# Substitutions in a minibinder against a Brumimicrobium DUF2147 protein

The target was a DUF2147 domain-containing protein from Brumimicrobium, or possibly one domain of it.

Target sequence: MNNALLILMLSFFSFVSHTQTVEGIWQTFSESGELQSDVKLYVKNGKLYGKMLKFYNSKANQNDKKCLKCKGERKNQPLVGLTFMNGLSKSGDEWEGDEVLLDPENGKEYDGKIWLINENKLAMRGYLGWLYETQYWKRKQ

The site lay mostly on strands and loops, combining aromatic and aliphatic surface with acidic and basic side chains. The binder was a 70-residue miniprotein that met it with two helices and a long loop at each end.

Starting binder sequence: QVIASKNSKINFPGVGMTREQVLEQIRDHLRRQLPGASDAEIERLAQEMLPAVVALIREALKDREPLDQQ

Predicted structure:
């Protein structure tokens, strides 16, 4: 058995695993399992950001709404295109930060953590102190 | 009873949680803080903490304005 061939096969496998990233378009769901929105996650200067792309449930016309409670540059900006994840730092296999998750209904930002369950499933956890709520998102194909 | 809106959205802790969901997180918190405590003691302490925790959640969420009312 050639040990050099085994090492090459292991290196190739590691290169393939490089495709597992939090970046991309993700679908979010209500607690009852209904498709709510598309969001885009991207990394810029080593930080993770997220913006709202579209909302599927039109009864509230959310695609036409603005963030009236937001502060600063985001005040009165459309929800579509709004940055709601604002600069999470990578910590091992997770992304996390303090006051990085925007709730547009009150304009407040909460602590957050994001990690991959697998290449097509992401966990997003928001915190209020030690209380937390975790959502699971699916990668949009 | 639902402490705040039950409907989950792109929302954060406390929104849509029931009192039972909050109570379960209090139990989990207490188990981490008191690893030797019995289930009965954890339950007693969690029930004692629940009103204060509910009040903190409601205060944190008091200024929310549903997007469909703008």

Initially, the binder's helices rested against target Trp130, Leu131 and Tyr132. Its N-terminal loop ran past target Gln36 and Gly126 to Leu128, while its C-terminal loop lay near target Asp103, Glu105 and Lys69.

All structures and outcomes here were model predictions, and experiments might show different effects. Each trial was made from, and compared with, the best design so far, called the reference.

## Trial 1: F12W

F12W was predicted to be neutral and was not kept. In the binder's N-terminal loop, Phe12 had rested against target Asp103. The pose shifted, and the larger tryptophan instead met target Tyr127, Leu128, Leu131 and Glu133, a more hydrophobic setting that brought no net advantage.

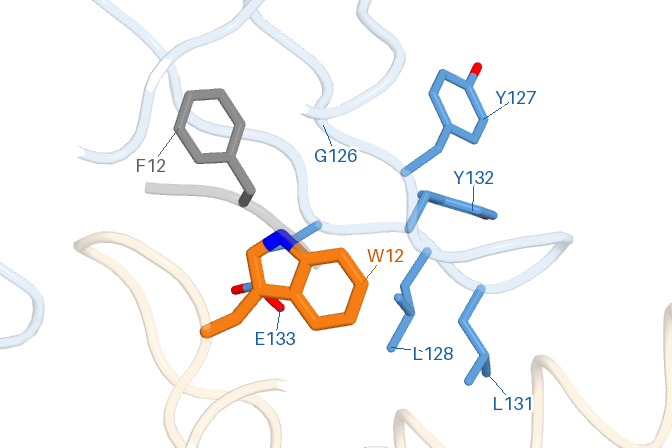
F12W is shown near target Tyr127, Leu128 and Glu133, with the old binder overlaid on the new pose, the old side chain gray, the new one orange and target residues blue. In every panel, a dashed line is a polar contact in that particular model; a bond that most other predictions lack is treated as absent in the text.

## Trial 2: Q25Y

Q25Y scored far below the reference. Gln25, in the binder's first helix, had lain against target Leu131 and Tyr132 and hydrogen-bonded to the Tyr132 backbone. The tyrosine variant could not be placed reliably, so a poor fit of the bulky ring was only a possible explanation.

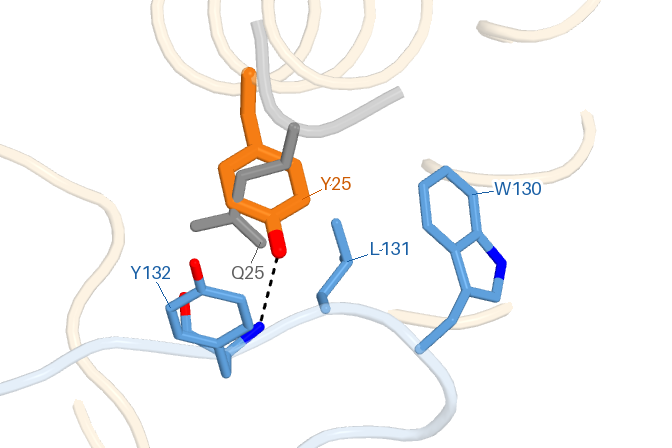
Q25Y is shown beside target Trp130, Leu131 and Tyr132.

## Trial 3: G14A and R64M

Together, the loop substitutions G14A and R64M ranked worse. Binder Ala14 gained a backbone hydrogen bond to target Glu133, which glycine had only grazed. Binder Met64 still touched target Glu105 but lacked arginine's salt bridges to Asp103 and Glu105 and its contact with Asn106. Lost charge was a plausible cause, though neither change was tested alone.

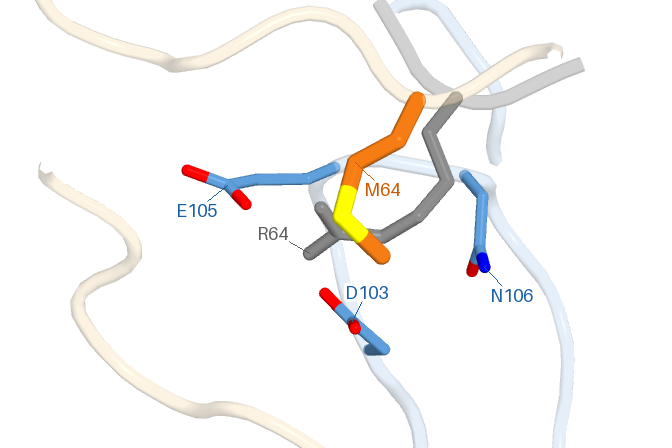
R64M is shown with target Asp103, Glu105 and Asn106.

## Trial 4: V15L

V15L scored about level with the reference, which stayed in place. Binder Val15, in the N-terminal loop, had scarcely reached target Glu133; in a shifted pose, Leu15 formed a backbone hydrogen bond to it. The longer side chain itself apparently found little to do.

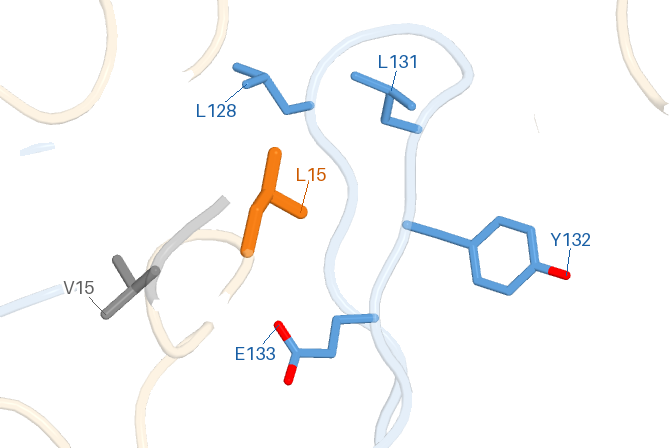
V15L appears near target Leu128, Leu131, Tyr132 and Glu133.

## Trial 5: R64E

R64E was predicted to bind far more weakly. The salt bridges from binder Arg64 to target Asp103 and Glu105 vanished, and Glu64 only brushed target Lys69 and Lys71. The pose moved, and neighbouring binder Glu65 lost its backbone hydrogen bond to target Glu105. The acidic patch probably repelled the new carboxylate.

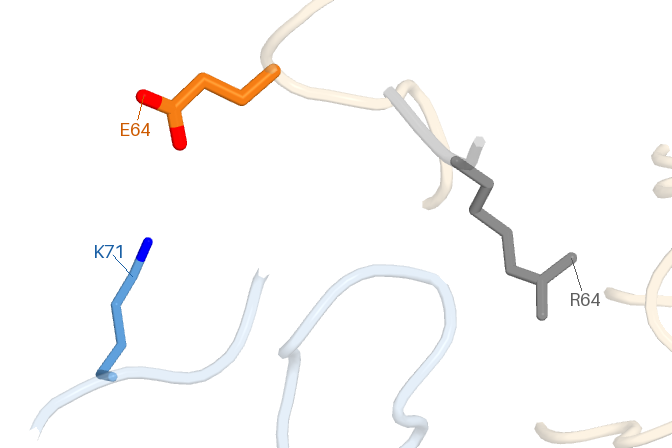
R64E is shown near target Lys71, with the old binder overlaid on the new pose.

## Trial 6: K9Y and V53E

The pair K9Y and V53E was predicted to be deleterious. Binder Lys9 had made only glancing contacts, whereas Tyr9 met target Phe55 and formed a backbone hydrogen bond to target Thr28. In the binder's second helix, Glu53 kept valine's contact with target Trp130 but lost Leu131. A charge beside these hydrophobic residues may have been costly, but the effects were not separated.

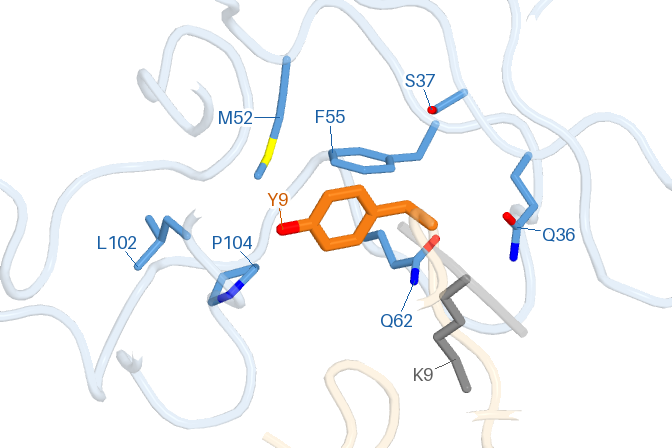
K9Y is shown with target residues including Gln36, Phe55 and Gln62.

## Trial 7: I10Q and P13R

With I10Q and P13R, the design ranked about the same and was set aside. Binder Ile10 had touched target Phe84, and binder Pro13 had covered target Gly126 to Leu128. Neither polar replacement found a lasting partner. Binder Leu67 gained contacts with target Gln62 and Pro104, but whether these compensated was unclear.

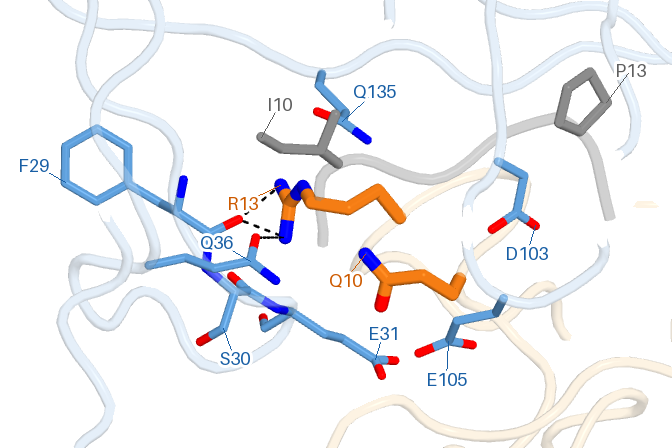
I10Q and P13R are shown with target residues including Gln36, Glu105 and Gln135, the old binder overlaid on the new pose.

## Trial 8: G14L

G14L scored above the reference and replaced it. Where binder Gly14 had hardly reached the target, leucine nestled against target Tyr110, Gly126, Tyr127, Leu128 and Tyr132, with a backbone hydrogen bond to Glu133. The pose shifted, and binder Lys9 and Ile10 gained backbone hydrogen bonds to target Glu105. Covering this largely nonpolar patch probably anchored the loop.

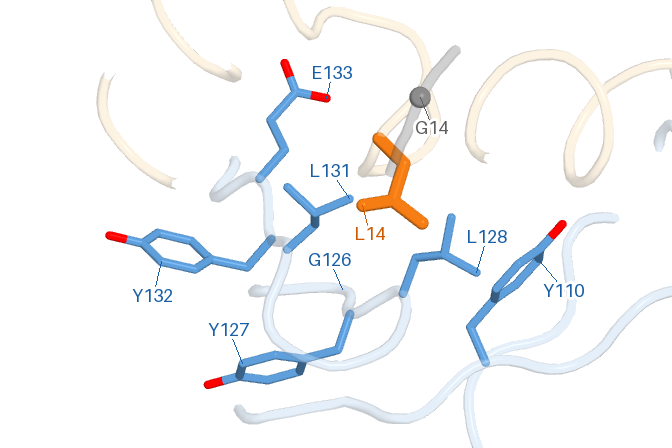
G14L is shown among target residues including Tyr110, Tyr127, Leu128 and Tyr132.

## Trial 9: K9E and I10F

The design with K9E and I10F was predicted to bind more tightly, and both were carried forward. Binder position 9 exchanged backbone hydrogen bonds to target Gln62 and Glu105 for one to target Gln36. Binder Ile10 had touched target Phe55 and Glu105, whereas Phe10 lay against target Met52, Phe84 and Pro104. Those nonpolar neighbours plausibly suited an aromatic ring, but the gain could be credited only to the pair.

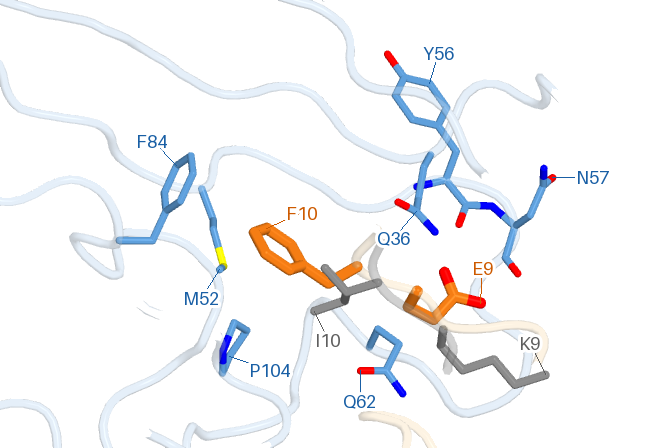
K9E and I10F appear with target residues including Gln36, Met52, Phe84 and Pro104.

## Trial 10: L61F

L61F was predicted to be neutral, so leucine stayed. At this position in the binder's second helix, both side chains leaned on target Tyr110. Elsewhere, binder Asp63 gained a salt bridge to target Lys108, while binder Met17 lost contact with target Tyr132. The ring itself found no new partner.

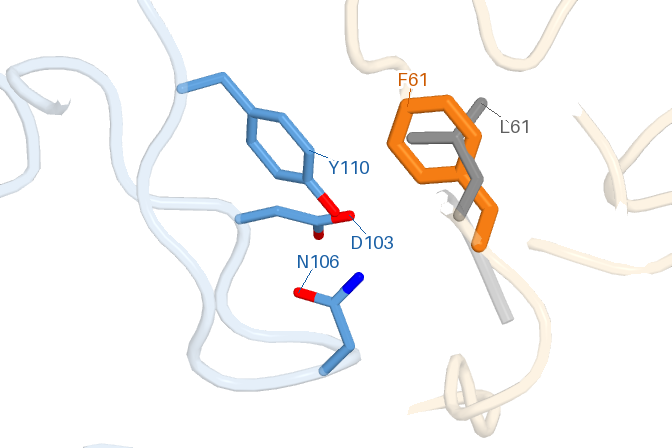
L61F is shown beside target Asp103, Asn106 and Tyr110.

## Trial 11: E9M and P66N

Combining E9M and P66N gave a design that ranked far worse. Binder Met9 gave up the backbone hydrogen bond to target Gln36 and settled against target Met52, Phe55 and Pro104. In the other terminal loop, binder Pro66 had grazed target Glu105, and Asn66 held no stable contact. Binder Leu14 also lost target Gly126 and Tyr127, suggesting a disturbed anchor, although either substitution could have been responsible.

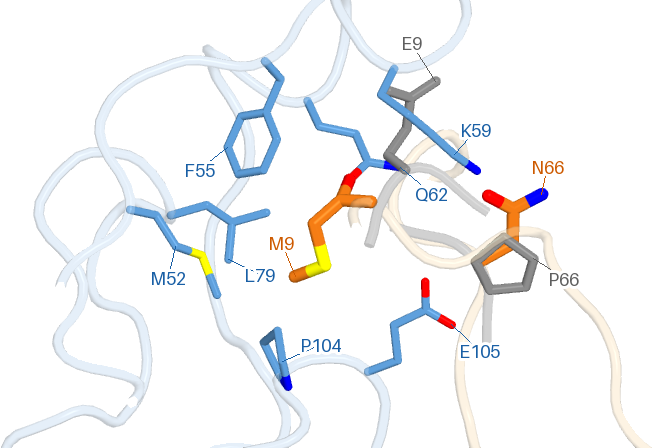
E9M and P66N are shown with target residues including Met52, Phe55, Pro104 and Glu105.

## Trial 12: Q25K

Q25K was predicted to be strongly deleterious. Binder Lys25 still touched target Leu131 and hydrogen-bonded to the Tyr132 backbone, but no longer packed against Tyr132. Binder Phe10 also lost target Pro104. Taken with Q25Y, this suggested that the spot suited a neutral amide better than a charge or a large ring.

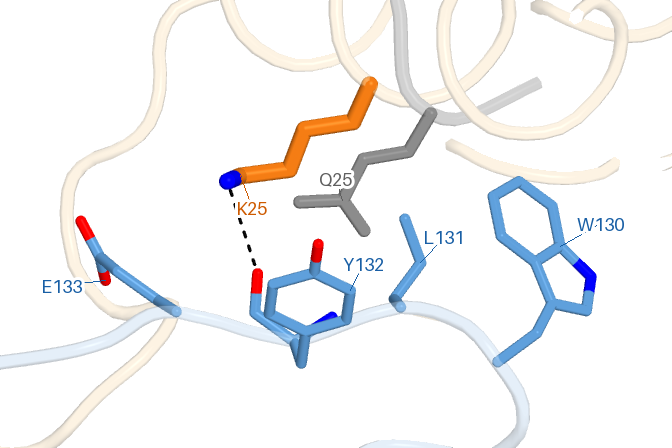
Q25K appears beside target Trp130, Leu131, Tyr132 and Glu133.

## Trial 13: D68S

D68S was predicted to be beneficial and gave the new reference. In the binder's C-terminal loop, Ser68 preserved aspartate's contact with target Ala60 and added a backbone hydrogen bond to target Lys65. The other loop adjusted too: binder Asn11 gained a hydrogen bond to target Gln135, although binder Glu9 came near the like-charged target Glu105. A small, uncharged residue may have let the tail settle more easily.

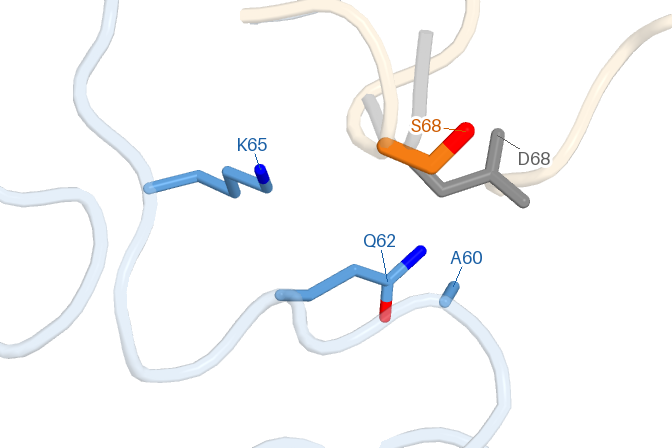
D68S is shown with target Ala60, Gln62 and Lys65.

## Trial 14: E9P and E65L

E9P with E65L scored far below the reference. Binder Pro9 touched target Phe55 and Gln62 but lost the backbone hydrogen bonds to target Gln62 and Glu105; proline has no amide hydrogen and restricts backbone shape. Binder Leu65 kept its backbone bond to target Glu105 but lost glutamate's salt bridge to target Lys69. Either loss could have mattered.

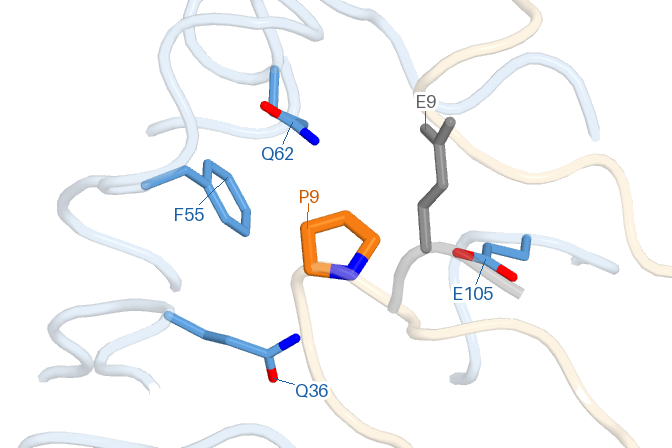
E9P is shown near target Gln36, Phe55, Gln62 and Glu105, with the old binder overlaid on the new pose.

## Trial 15: F10M and F12M

The variant carrying F10M and F12M was predicted to bind more weakly. Binder Met10 retained most of phenylalanine's partners, losing target Gln36. Binder Phe12 had spanned target Leu101, Leu102, Asp103 and Tyr110, but Met12 reached only Asp103. Flexible chains perhaps covered these surfaces less well than flat rings, though each position's share remained unknown.

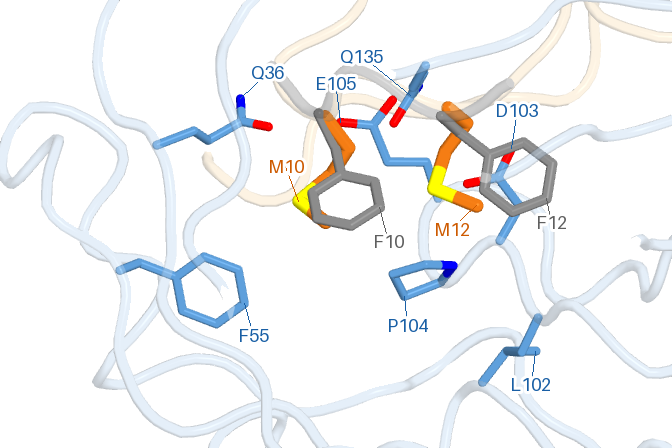
F10M and F12M appear with target residues including Gln36, Phe55, Leu102 and Asp103.

## Trial 16: L14N

L14N ranked far worse than the reference. Binder Asn14 kept the backbone hydrogen bond to target Glu133 but lost all of leucine's packing, and binder Phe10 and Phe12 shed contacts as well. Because asparagine is polar and only somewhat smaller, the result pointed to hydrophobic packing as leucine's main contribution.

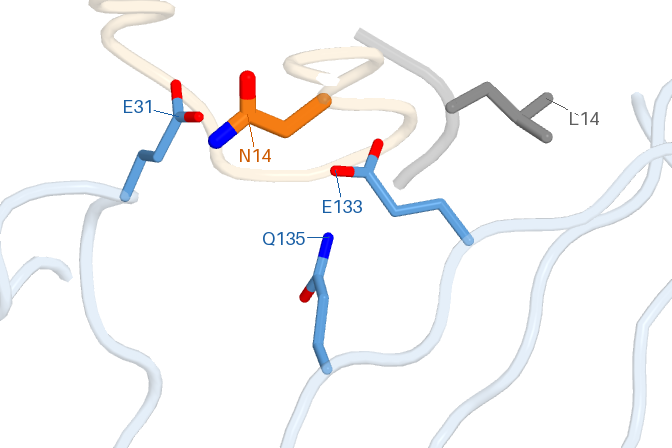
L14N is shown with target Glu31, Glu133 and Gln135, the old binder overlaid on the new pose.

## The resulting design

The best design came from trial 13. It carried K9E, I10F, G14L and D68S, ranked far better than the start, and had a confidently predicted interface.

Final binder sequence: QVIASKNSEFNFPLVGMTREQVLEQIRDHLRRQLPGASDAEIERLAQEMLPAVVALIREALKDREPLSQQ

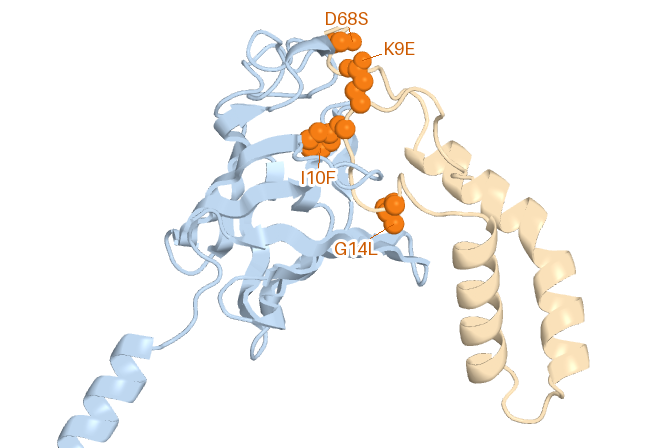
The whole final complex is shown with the target pale blue, the binder pale orange and side chains that differ from the start as orange spheres.

## What this target wanted from a binder

The predictions favored an N-terminal loop held by both hydrophobic side chains and backbone hydrogen bonds. The clearest case was leucine at binder position 14, against target Tyr110, Tyr127, Leu128 and Tyr132. Phenylalanines at binder positions 10 and 12 were also favored, although that evidence came from paired substitutions.

On the binder's helices, the predictions favored glutamine at 25, bonded to the target Tyr132 backbone, and more tentatively a nonpolar residue at 53. In the C-terminal loop, they favored arginine at 64 facing target Asp103 and Glu105, serine over aspartate at 68, and possibly glutamate at 65 facing target Lys69.

The changes to avoid, by these predictions, were a polar residue such as asparagine at binder position 14, tyrosine or lysine at 25, and a negative charge at 64. Proline or methionine at 9 was suspect but never tested alone. Simply enlarging binder residues 12, 15 or 61 brought no predicted gain.